Scientist: The starting design is a nanobody against a HepT-like domain-containing protein from Salinibacter.

Target: MTESYLAVAGRIRREVEQIEDVVDRAQAIWADVDPNRPADHRIDAVALNLHGFYAGLERVFKIVAERIDRTVPEGGSWHQELLEQMNTELNGVRPSVLSDDARKKLDRYRGFRHVVRNAHAFEFDPEQIDLLIKRLPDTADLVFRDLRSFADTLDRMASTE

Nanobody: EVQLLESGGGLVQPGGSLRLSCAASGFNFQVYKMYWVRQAPGKGPEWVSTISGILGTTYYADSVKGRFTISRDNSKNTLYLQMNSLRAEDTAVYYCAKRDYSSPDPGYDYRGQGTLVTVSS

The predicted pose of the binder on its target:
């Protein structure tokens, strides 16, 4: 029990650091995209990094759901259910992982992953990408604060019975 | 193109302090992850510190944690390393580096010529 809390907290912190590199990469590549070139292939790389942002967070959410909650959503809406589970306090188990604001901001990125998954040729709308990129720093800042705060909570739970 | 110019090195006694600067140009500084790396005589490069581009999150090697502080001023395109409580083991050429996102390998570029820090009695 104590070892599991510490292991999950450590994993969360490591994953947040890696996801921050994905955020930085997306922003740096987007800064190089030519706004006057509608078919700039660097847009595909940005889209893949935006997908990687949410996919990385989902790995963290799955770890919490598996190791702490012992219940992982399955079925056709499992992405949405997993995000909602992270925003929900589980009585007697753990506080909410994500604030309501974090959940709302992430829903946009959760939805974008369907576009990347289904777009085999990576034909992305530059206006949709621009919106996600512009909001990404504020979204990442909030979500990383929530996740680091939750990791601190797991450390405290490991220190008590 | 991309230019990184380190300055602020010198000779200092143990326990002393130095502040290193890195003037950056030729790229959008504020969005790039930046590093300090040092190389002591006869040794390979050693990562010292990282500062993320967007959120400004800082990371330190265990050998310098608590003594060194990385910072950036995006309005001046300048990276800093404040070095306190210097030890002989900190003697090295210090380089600032820019993250290269176009490379498939994770790593950092050495773009400047470095600045020498010598800690000696």
């Amino acid at each position: 029990m104590t070892e599991s809390y510490l292991a999950v907290a450590g994993r969360i912190r490591r994953e947040v650091e890696q996801i921050e590199d994905v955020v930085d990469r997306a922003q740096a590549i987007w800064a190089d995209v030519d706004p006057n070139r509608p078919a700039d292939h660097r847009i595909d790389a940005v889209a893949l990094n935006l997908h990687g942002f949410y996919a990385g967070l989902e790995r963290v959410f799955k770890i919490v759901a598996e190791r702490i909650d012992r219940t992982v959503p399955e079925g056709g809406s499992w992405h949405q259910e997993l995000l909602e589970q992270m925003n929900t306090e589980l009585n007697g188990v753990r506080p909410s992982v994500l604030s309501d604001d974090a959940r709302k901001k992430l829903d946009r990125y959760r939805g974008f992953r369907h576009v990347v998954r289904n777009a085999h040729a990576f034909e992305f709308d530059p206006e949709q990408i621009d919106l996600l990129i512009k909001r990404l720093p504020d979204t990442a800042d909030l979500v990383f604060r929530d996740l680091r705060s939750f990791a601190d909570t797991l450390d405290r739970m490991a220190s008590t019975e | 193109e991309v230019q990184l110019l380190e300055s602020g090195g010198g000779l200092v006694q143990p326990g002393g302090s130095l502040r290193l600067s890195c003037a950056a140009s030729g790229f959008n500084f504020q969005v790039y992850k930046m590093y300090w790396v040092r190389q002591a005589p006869g040794k390979g490069p050693e990562w010292v510190s990282t500062i993320s581009g967007i959120l400004g999150t800082t990371y330190y090697a265990d050998s310098v944690k608590g003594r060194f502080t990385i910072s950036r001023d995006n309005s001046k395109n300048t990276l800093y390393l404040q070095m306190n409580s210097l030890r002989a083991e900190d003697t090295a050429v210090y380089y600032c580096a820019k993250r290269d996102y176009s490379s498939p390998d994770p790593g950092y570029d050495y773009r400047g010529q470095g600045t020498l820090v010598t800690v000696s009695s």

How does it sit?

Colleague: All the structures and outcomes here are computed, not measured. Numbering runs sequentially along each chain, with no antibody scheme.

The binder lies across a largely acidic, helical surface. In CDR1, its Lys33 pairs with target Asp21, while its Val31 and Tyr32 cover target Ala28. CDR2 hydrogen-bonds to target Glu20 and Asp24 and reaches target Phe144. In CDR3, binder Arg99 also pairs with target Asp21, and binder Tyr101 rests along the same helix.

Scientist: With that as the template, take tyrosine 59 to glutamate and tyrosine 101 to aspartate. Binder Tyr59 touches target Glu17 and hydrogen-bonds to Glu20; binder Tyr101 lies against target Asp24, Arg25 and Ala28. Do these mutations compromise recognition?

Colleague: Yes, predicted recognition is severely compromised, and no reliable pose emerges. The new carboxylates are probably repelled by the acidic helix.

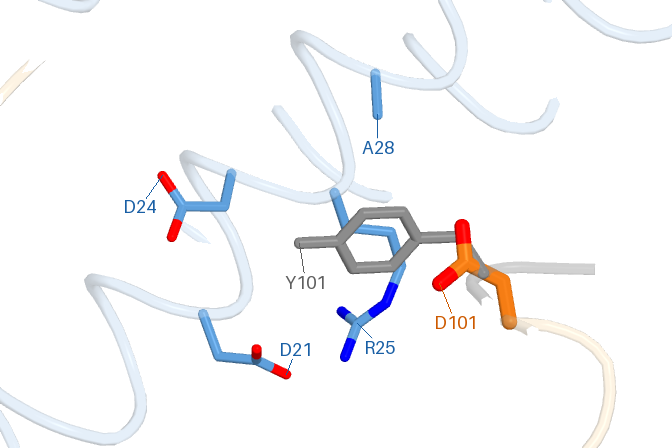
Tyrosine 101 to aspartate, overlaid on the template's pose near target Asp24 and Arg25, with the old side chain gray, the new one orange and target residues blue. Each close-up shows one of several predicted models, with close polar atoms joined by dashes; the description keeps to bonds found in a majority of the models.

Scientist: Binder Ile54 touches target Gln27 and Pro137, and its backbone bonds to target Asp24. Does isoleucine 54 to tyrosine, with tyrosine 59 to histidine, enhance binding?

Colleague: No, it greatly reduces predicted binding, leaving the placement uncertain. Tyrosine may be too bulky at 54, and histidine may fall short of target Glu20.

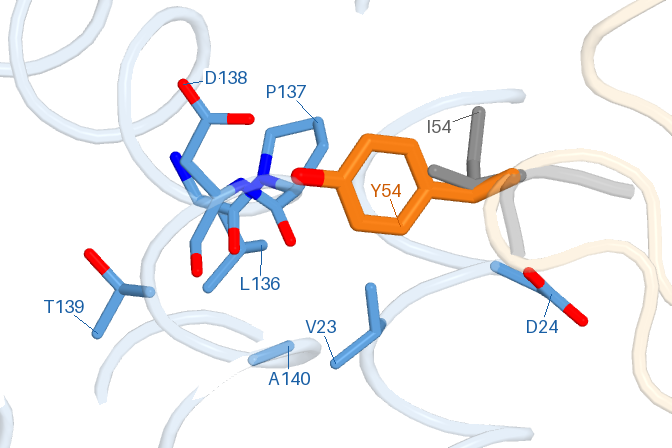
Isoleucine 54 to tyrosine, overlaid on the template's pose near target Val23, Asp24 and Pro137.

Scientist: Binder Lys33 forms a salt bridge with target Asp21, and binder Gly53 bonds through its backbone to target Asp24. Gain, loss or no change from lysine 33 to tyrosine with glycine 53 to lysine?

Colleague: A large predicted loss, without a settled pose. The salt bridge cannot survive, and position 53 may have no room for a side chain.

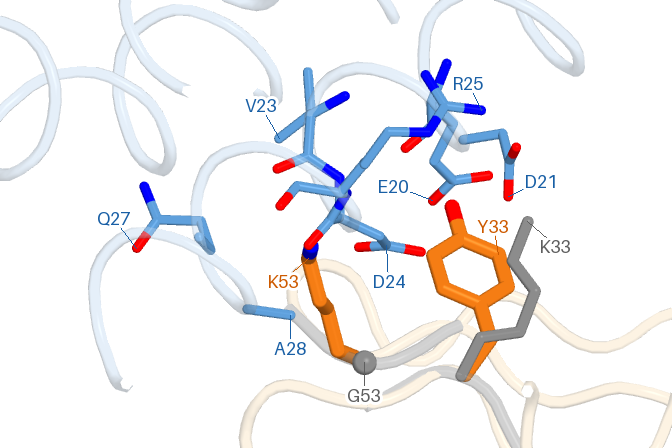
Lysine 33 to tyrosine and glycine 53 to lysine, overlaid on the template's pose near target Asp21 and Asp24.

Scientist: Binder Asn28 only grazes target Ala31. Does asparagine 28 to valine, with tyrosine 59 to asparagine, compromise recognition?

Colleague: Yes, modelled recognition suffers badly, and the binder finds no clear position. I suspect the loss of the ring reaching target Glu17 and Glu20, though neither mutation appears alone.

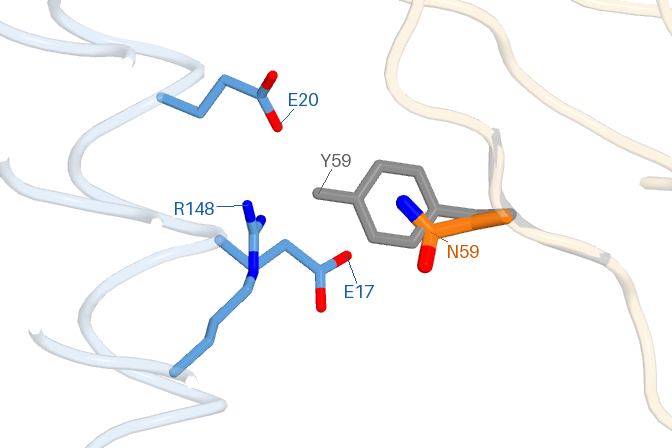
Tyrosine 59 to asparagine, overlaid on the template's pose near target Glu17 and Glu20.

Scientist: Binder Thr57 hydrogen-bonds to target Glu20. Does threonine 57 to aspartate, with tyrosine 101 to isoleucine, enhance binding?

Colleague: No, it reduces predicted binding, and the new contacts are uncertain. Aspartate would face another acid, and isoleucine may cover the helix less well than a flat ring.

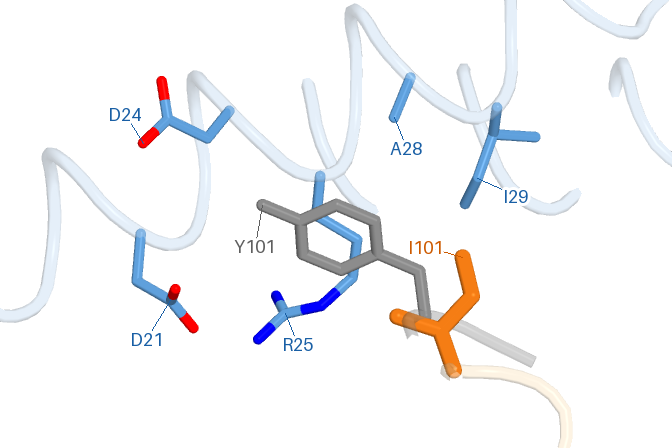
Tyrosine 101 to isoleucine, overlaid on the template's pose near target Asp24, Arg25 and Ala28.

Scientist: Binder Leu55 nestles against target Ala140, Asp141 and Phe144. Gain, loss or no change from leucine 55 to glutamine with tyrosine 101 to arginine?

Colleague: A heavy computed loss, with no dependable pose. Glutamine is probably too polar for that mostly hydrophobic patch, and the new arginine may be repelled by target Arg25.

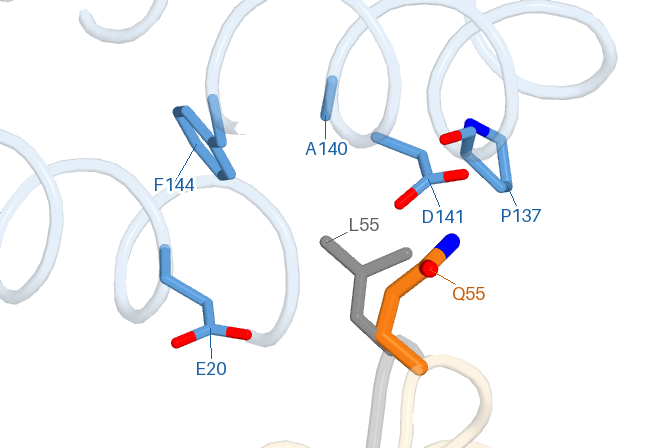
Leucine 55 to glutamine, overlaid on the template's pose near target Ala140, Asp141 and Phe144.

Scientist: Binder Ser52 touches and hydrogen-bonds to target Glu20. Does serine 52 to histidine, with asparagine 28 to tryptophan at the interface's edge, compromise recognition?

Colleague: Yes, predicted recognition is compromised, so the starting design remains the template. The pose is unresolved, but both replacements are larger, and histidine could crowd target Glu20.

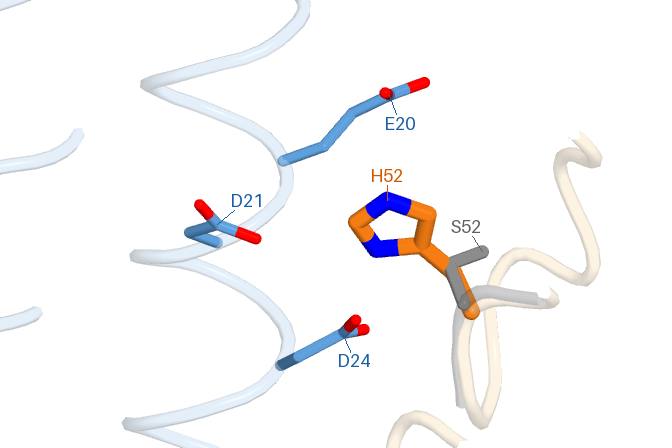
Serine 52 to histidine, with target Glu20, Asp21 and Asp24.

Scientist: Binder Val31 touches target Ala28, and binder Leu55 occupies the patch by target Phe144. Does valine 31 to phenylalanine, with leucine 55 to phenylalanine, enhance binding?

Colleague: Yes, it enhances predicted binding, and this mutant becomes the template. Binder Phe31 spreads over target Gln27, Ala28 and Ala31, while binder Phe55 keeps leucine's contacts and adds target Val23. Elsewhere, binder Ser52 loses its hold on target Glu20, and binder Ile54 leaves target Pro137. Broader hydrophobic coverage seems to outweigh those losses, though neither ring can be credited separately.

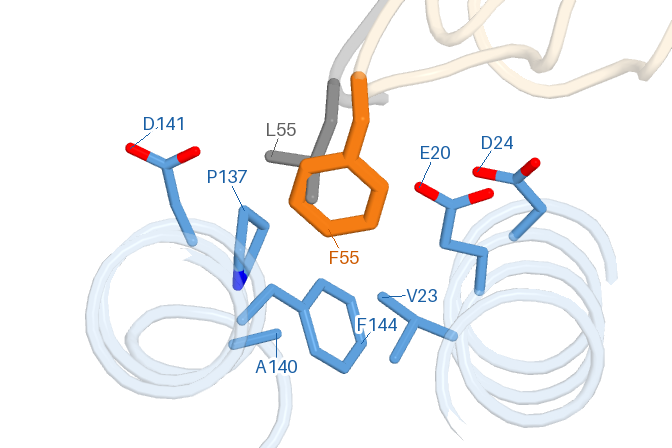
Leucine 55 to phenylalanine, with target Val23, Ala140, Asp141 and Phe144.

Scientist: Binder Tyr101 now also has a backbone hydrogen bond with target Arg25. Gain, loss or no change from tyrosine 101 to tryptophan with phenylalanine 31 to arginine?

Colleague: A large predicted loss, and no convincing pose. Arginine may be a poor cover for target Ala28 and Ala31, but this mutant cannot separate its effect from the tryptophan's.

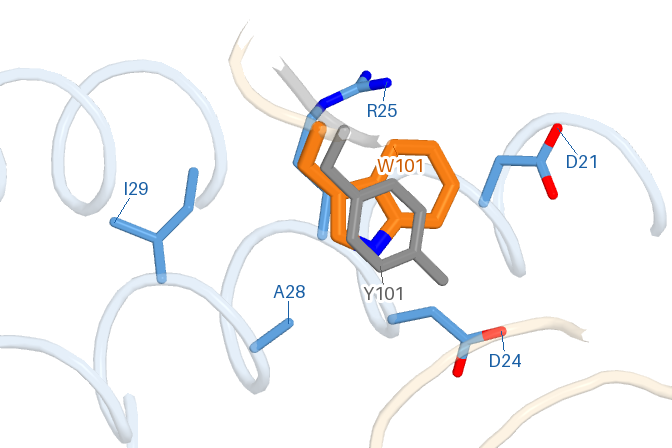
Tyrosine 101 to tryptophan, with target Asp21, Asp24, Arg25 and Ala28.

Scientist: Consider phenylalanine 31 to tyrosine, over those target alanines, with glycine 53 to tyrosine, beside target Asp24. Is recognition compromised?

Colleague: Yes, sharply in the prediction, with no trustworthy placement. Both mutants replacing binder Gly53 fare badly, which suggests tight space there, although the added hydroxyl at 31 could also cost something.

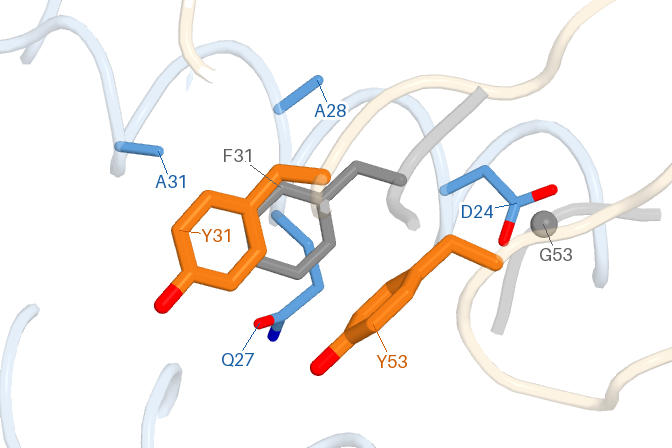
Phenylalanine 31 to tyrosine and glycine 53 to tyrosine, with target Asp24, Gln27, Ala28 and Ala31.

Scientist: Binder Ser52 now just brushes target Glu20 and Asp24, while binder Ile54 meets target Val23, Asp24 and Gln27. Does serine 52 to arginine, with isoleucine 54 to arginine, enhance binding?

Colleague: No, expected binding falls steeply, and the contacts cannot be assigned. Positive charge looks attractive near these acids, but such long side chains may not fit where the backbone approaches so closely.

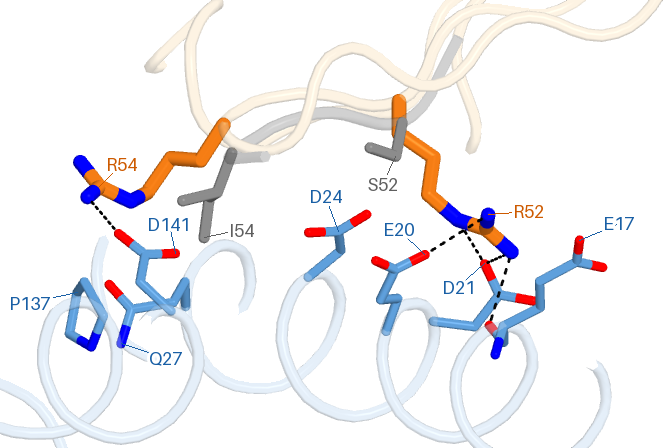
Serine 52 to arginine and isoleucine 54 to arginine, with target Glu20, Asp24 and Gln27.

Scientist: Binder Ile54 and Tyr101 both lean on target Asp24. Gain, loss or no change from isoleucine 54 to valine with tyrosine 101 to tryptophan?

Colleague: A predicted gain, and both mutations enter the template. Binder Val54 keeps isoleucine's contacts, including the backbone bond. Binder Trp101 lies over target Asp21, Asp24 and Arg25, giving up target Ala28 and the backbone bond to Arg25. The wider ring may suit the helix, or valine may fit more easily. This also points to arginine 31 as the likelier problem in the earlier mutant carrying Trp101.

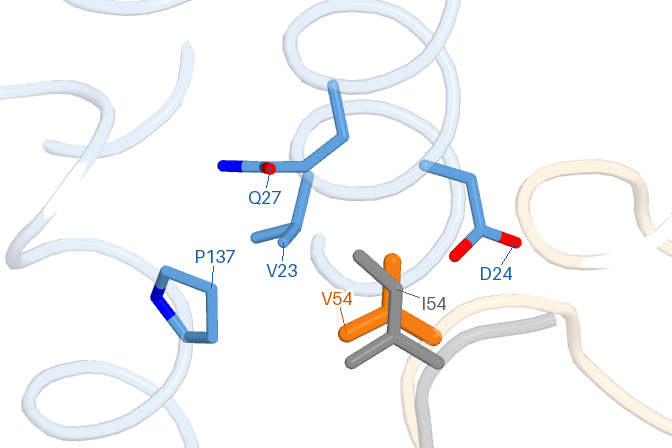
Isoleucine 54 to valine, with target Val23, Asp24, Gln27 and Pro137.

Scientist: Binder Asn28 still skims target Ala31, binder Lys33 pairs with target Asp21, and binder Phe55 contacts target Val23, Pro137, Ala140, Asp141 and Phe144. Do asparagine 28 to histidine, lysine 33 to arginine and phenylalanine 55 to valine together compromise recognition?

Colleague: No, predicted recognition improves, making this the template. Binder His28 rests on target Ala31 and hydrogen-bonds to target Asp32. Binder Arg33 forms a salt bridge with target Glu20, bonds to the backbone of target Glu17 and touches Asp21. Binder Val55 retains only target Ala140, Asp141 and Phe144. Binder Ser52 returns to target Glu20, although binder Asp105 now approaches the like-charged target Asp21. The added polar bonds plausibly drive the gain, but no mutation is isolated.

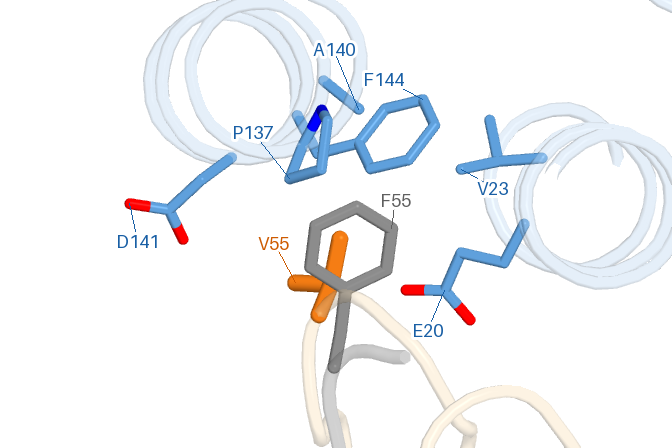
Phenylalanine 55 to valine, with target Val23, Pro137, Ala140, Asp141 and Phe144.

Scientist: Binder Arg99 lies against target Asp21 in a salt bridge. Does arginine 99 to lysine, with arginine 33 to lysine, enhance binding?

Colleague: No, it greatly reduces computed binding despite conserving charge. Binder Lys33 pairs with target Asp21 again, binder Lys99 makes no lasting contact, and binder Trp101 loses the hydrogen bond to target Asp21 that it has in the template. Binder Asp105 moves away from that acid, evidently without compensating. Arginine's reach and broad hydrogen-bonding group probably matter at one or both positions.

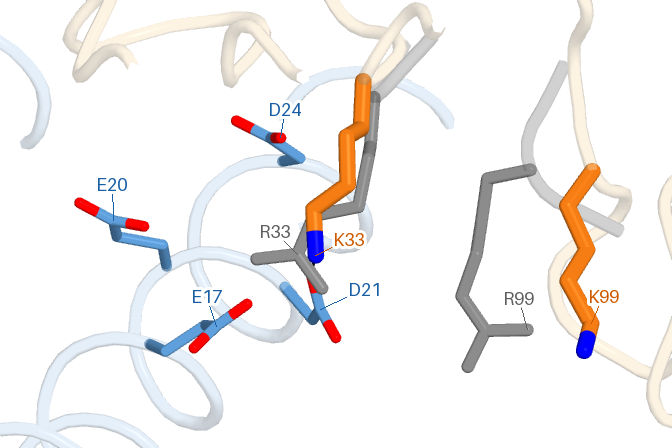
Arginine 33 to lysine and arginine 99 to lysine, with target Glu17, Glu20, Asp21 and Asp24.

Scientist: Besides that hydrogen bond, the template's Trp101 covers target Asp24, Arg25 and Ala28, and its Val55 sits by target Phe144. Gain, loss or no change from valine 55 to leucine with tryptophan 101 to tyrosine?

Colleague: A large predicted loss. Both restored residues keep the packing, but tyrosine lacks the bond to target Asp21. Binder Arg33 trades its salt bridge with target Glu20 for ones with Asp21 and Asp24, binder Ser52 bonds to target Glu20, and binder Asp105 withdraws from target Asp21. The missing tryptophan bond may contribute, but these contacts do not explain so large a drop.

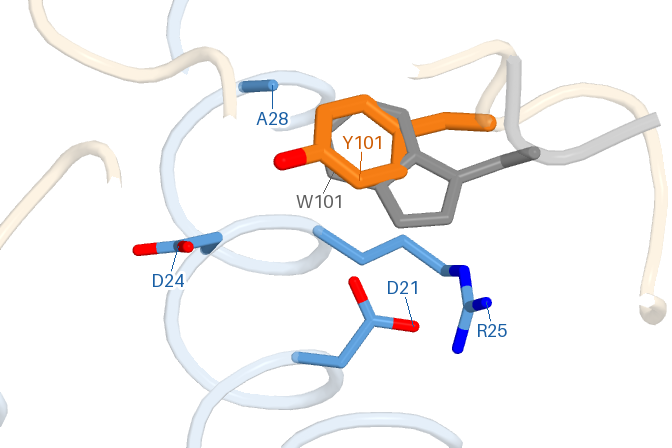
Tryptophan 101 to tyrosine, with target Asp21, Asp24, Arg25 and Ala28.

Scientist: Back in the template, Arg33 spans target Glu17, Glu20 and Asp21. Does arginine 33 to asparagine, with valine 55 to tyrosine, compromise recognition?

Colleague: Yes, modelled recognition is much poorer, with no well-defined pose. Asparagine is likely too short and neutral for those acids. Phenylalanine fits at 55 in earlier templates, so a ring there is not clearly to blame.

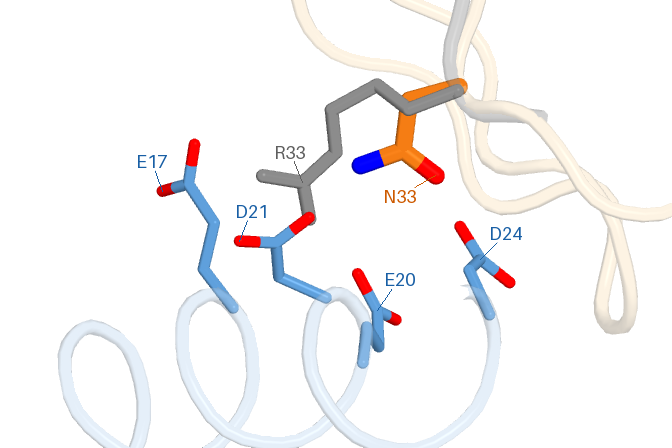
Arginine 33 to asparagine, overlaid on the template's pose near target Glu17, Glu20 and Asp21.

Scientist: Binder Tyr59 bonds to target Glu20, and binder Trp101 to target Asp21. Does tyrosine 59 to arginine, with tryptophan 101 to glutamate, enhance binding?

Colleague: No, predicted binding drops sharply, and the template stands. No firm pose emerges, probably because both aromatic surfaces disappear and glutamate would face target Asp21 and Asp24.

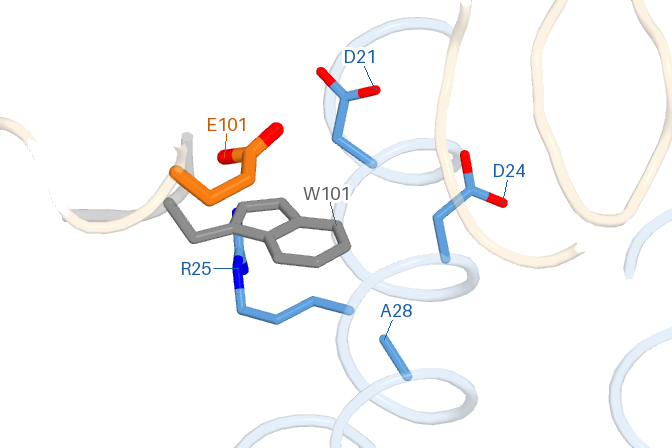
Tryptophan 101 to glutamate, with target Asp21, Asp24, Arg25 and Ala28.

Scientist: Which design ranks highest overall?

Colleague: The template carrying His28, Phe31, Arg33, Val54, Val55 and Trp101. Its predicted binding is far better than the starting design's, and its interface is modelled with confidence.

Sequence: EVQLLESGGGLVQPGGSLRLSCAASGFHFQFYRMYWVRQAPGKGPEWVSTISGVVGTTYYADSVKGRFTISRDNSKNTLYLQMNSLRAEDTAVYYCAKRDWSSPDPGYDYRGQGTLVTVSS

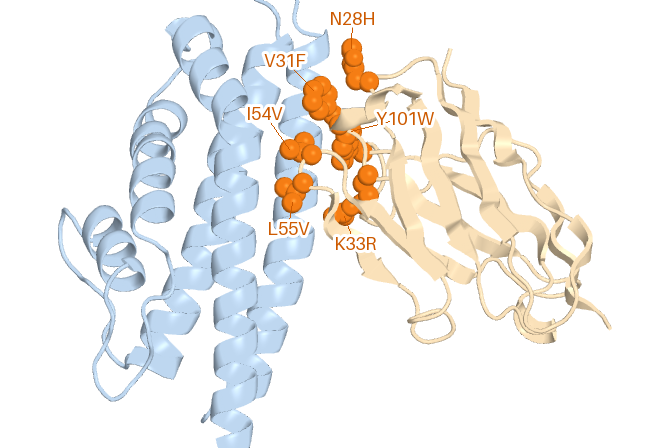
The whole final complex, with the target pale blue, the binder pale orange and side chains that differ from the start as orange spheres.

Scientist: What does this target want from a binder?

Colleague: The predictions favor hydrogen-bond donors and well-placed positive charges along the acidic helix. That means binder arginines at 33 and 99 for target Glu20 and Asp21, binder Thr57 and Tyr59 for target Glu20, and binder Trp101 to cover the helix while bonding to target Asp21. Further along, they favor binder Phe31 over the target's alanines and binder His28 reaching target Asp32.

In CDR2, they favor small residues at 52 and 53 and hydrophobic ones at 54 and 55, with the backbone close to target Asp24. They disfavor acids at binder positions 57, 59 and 101, bulk at 52 and 53, and tyrosine or arginine at 54. Every mutant changes several residues together, so these preferences are firmer as a combination than at any single position.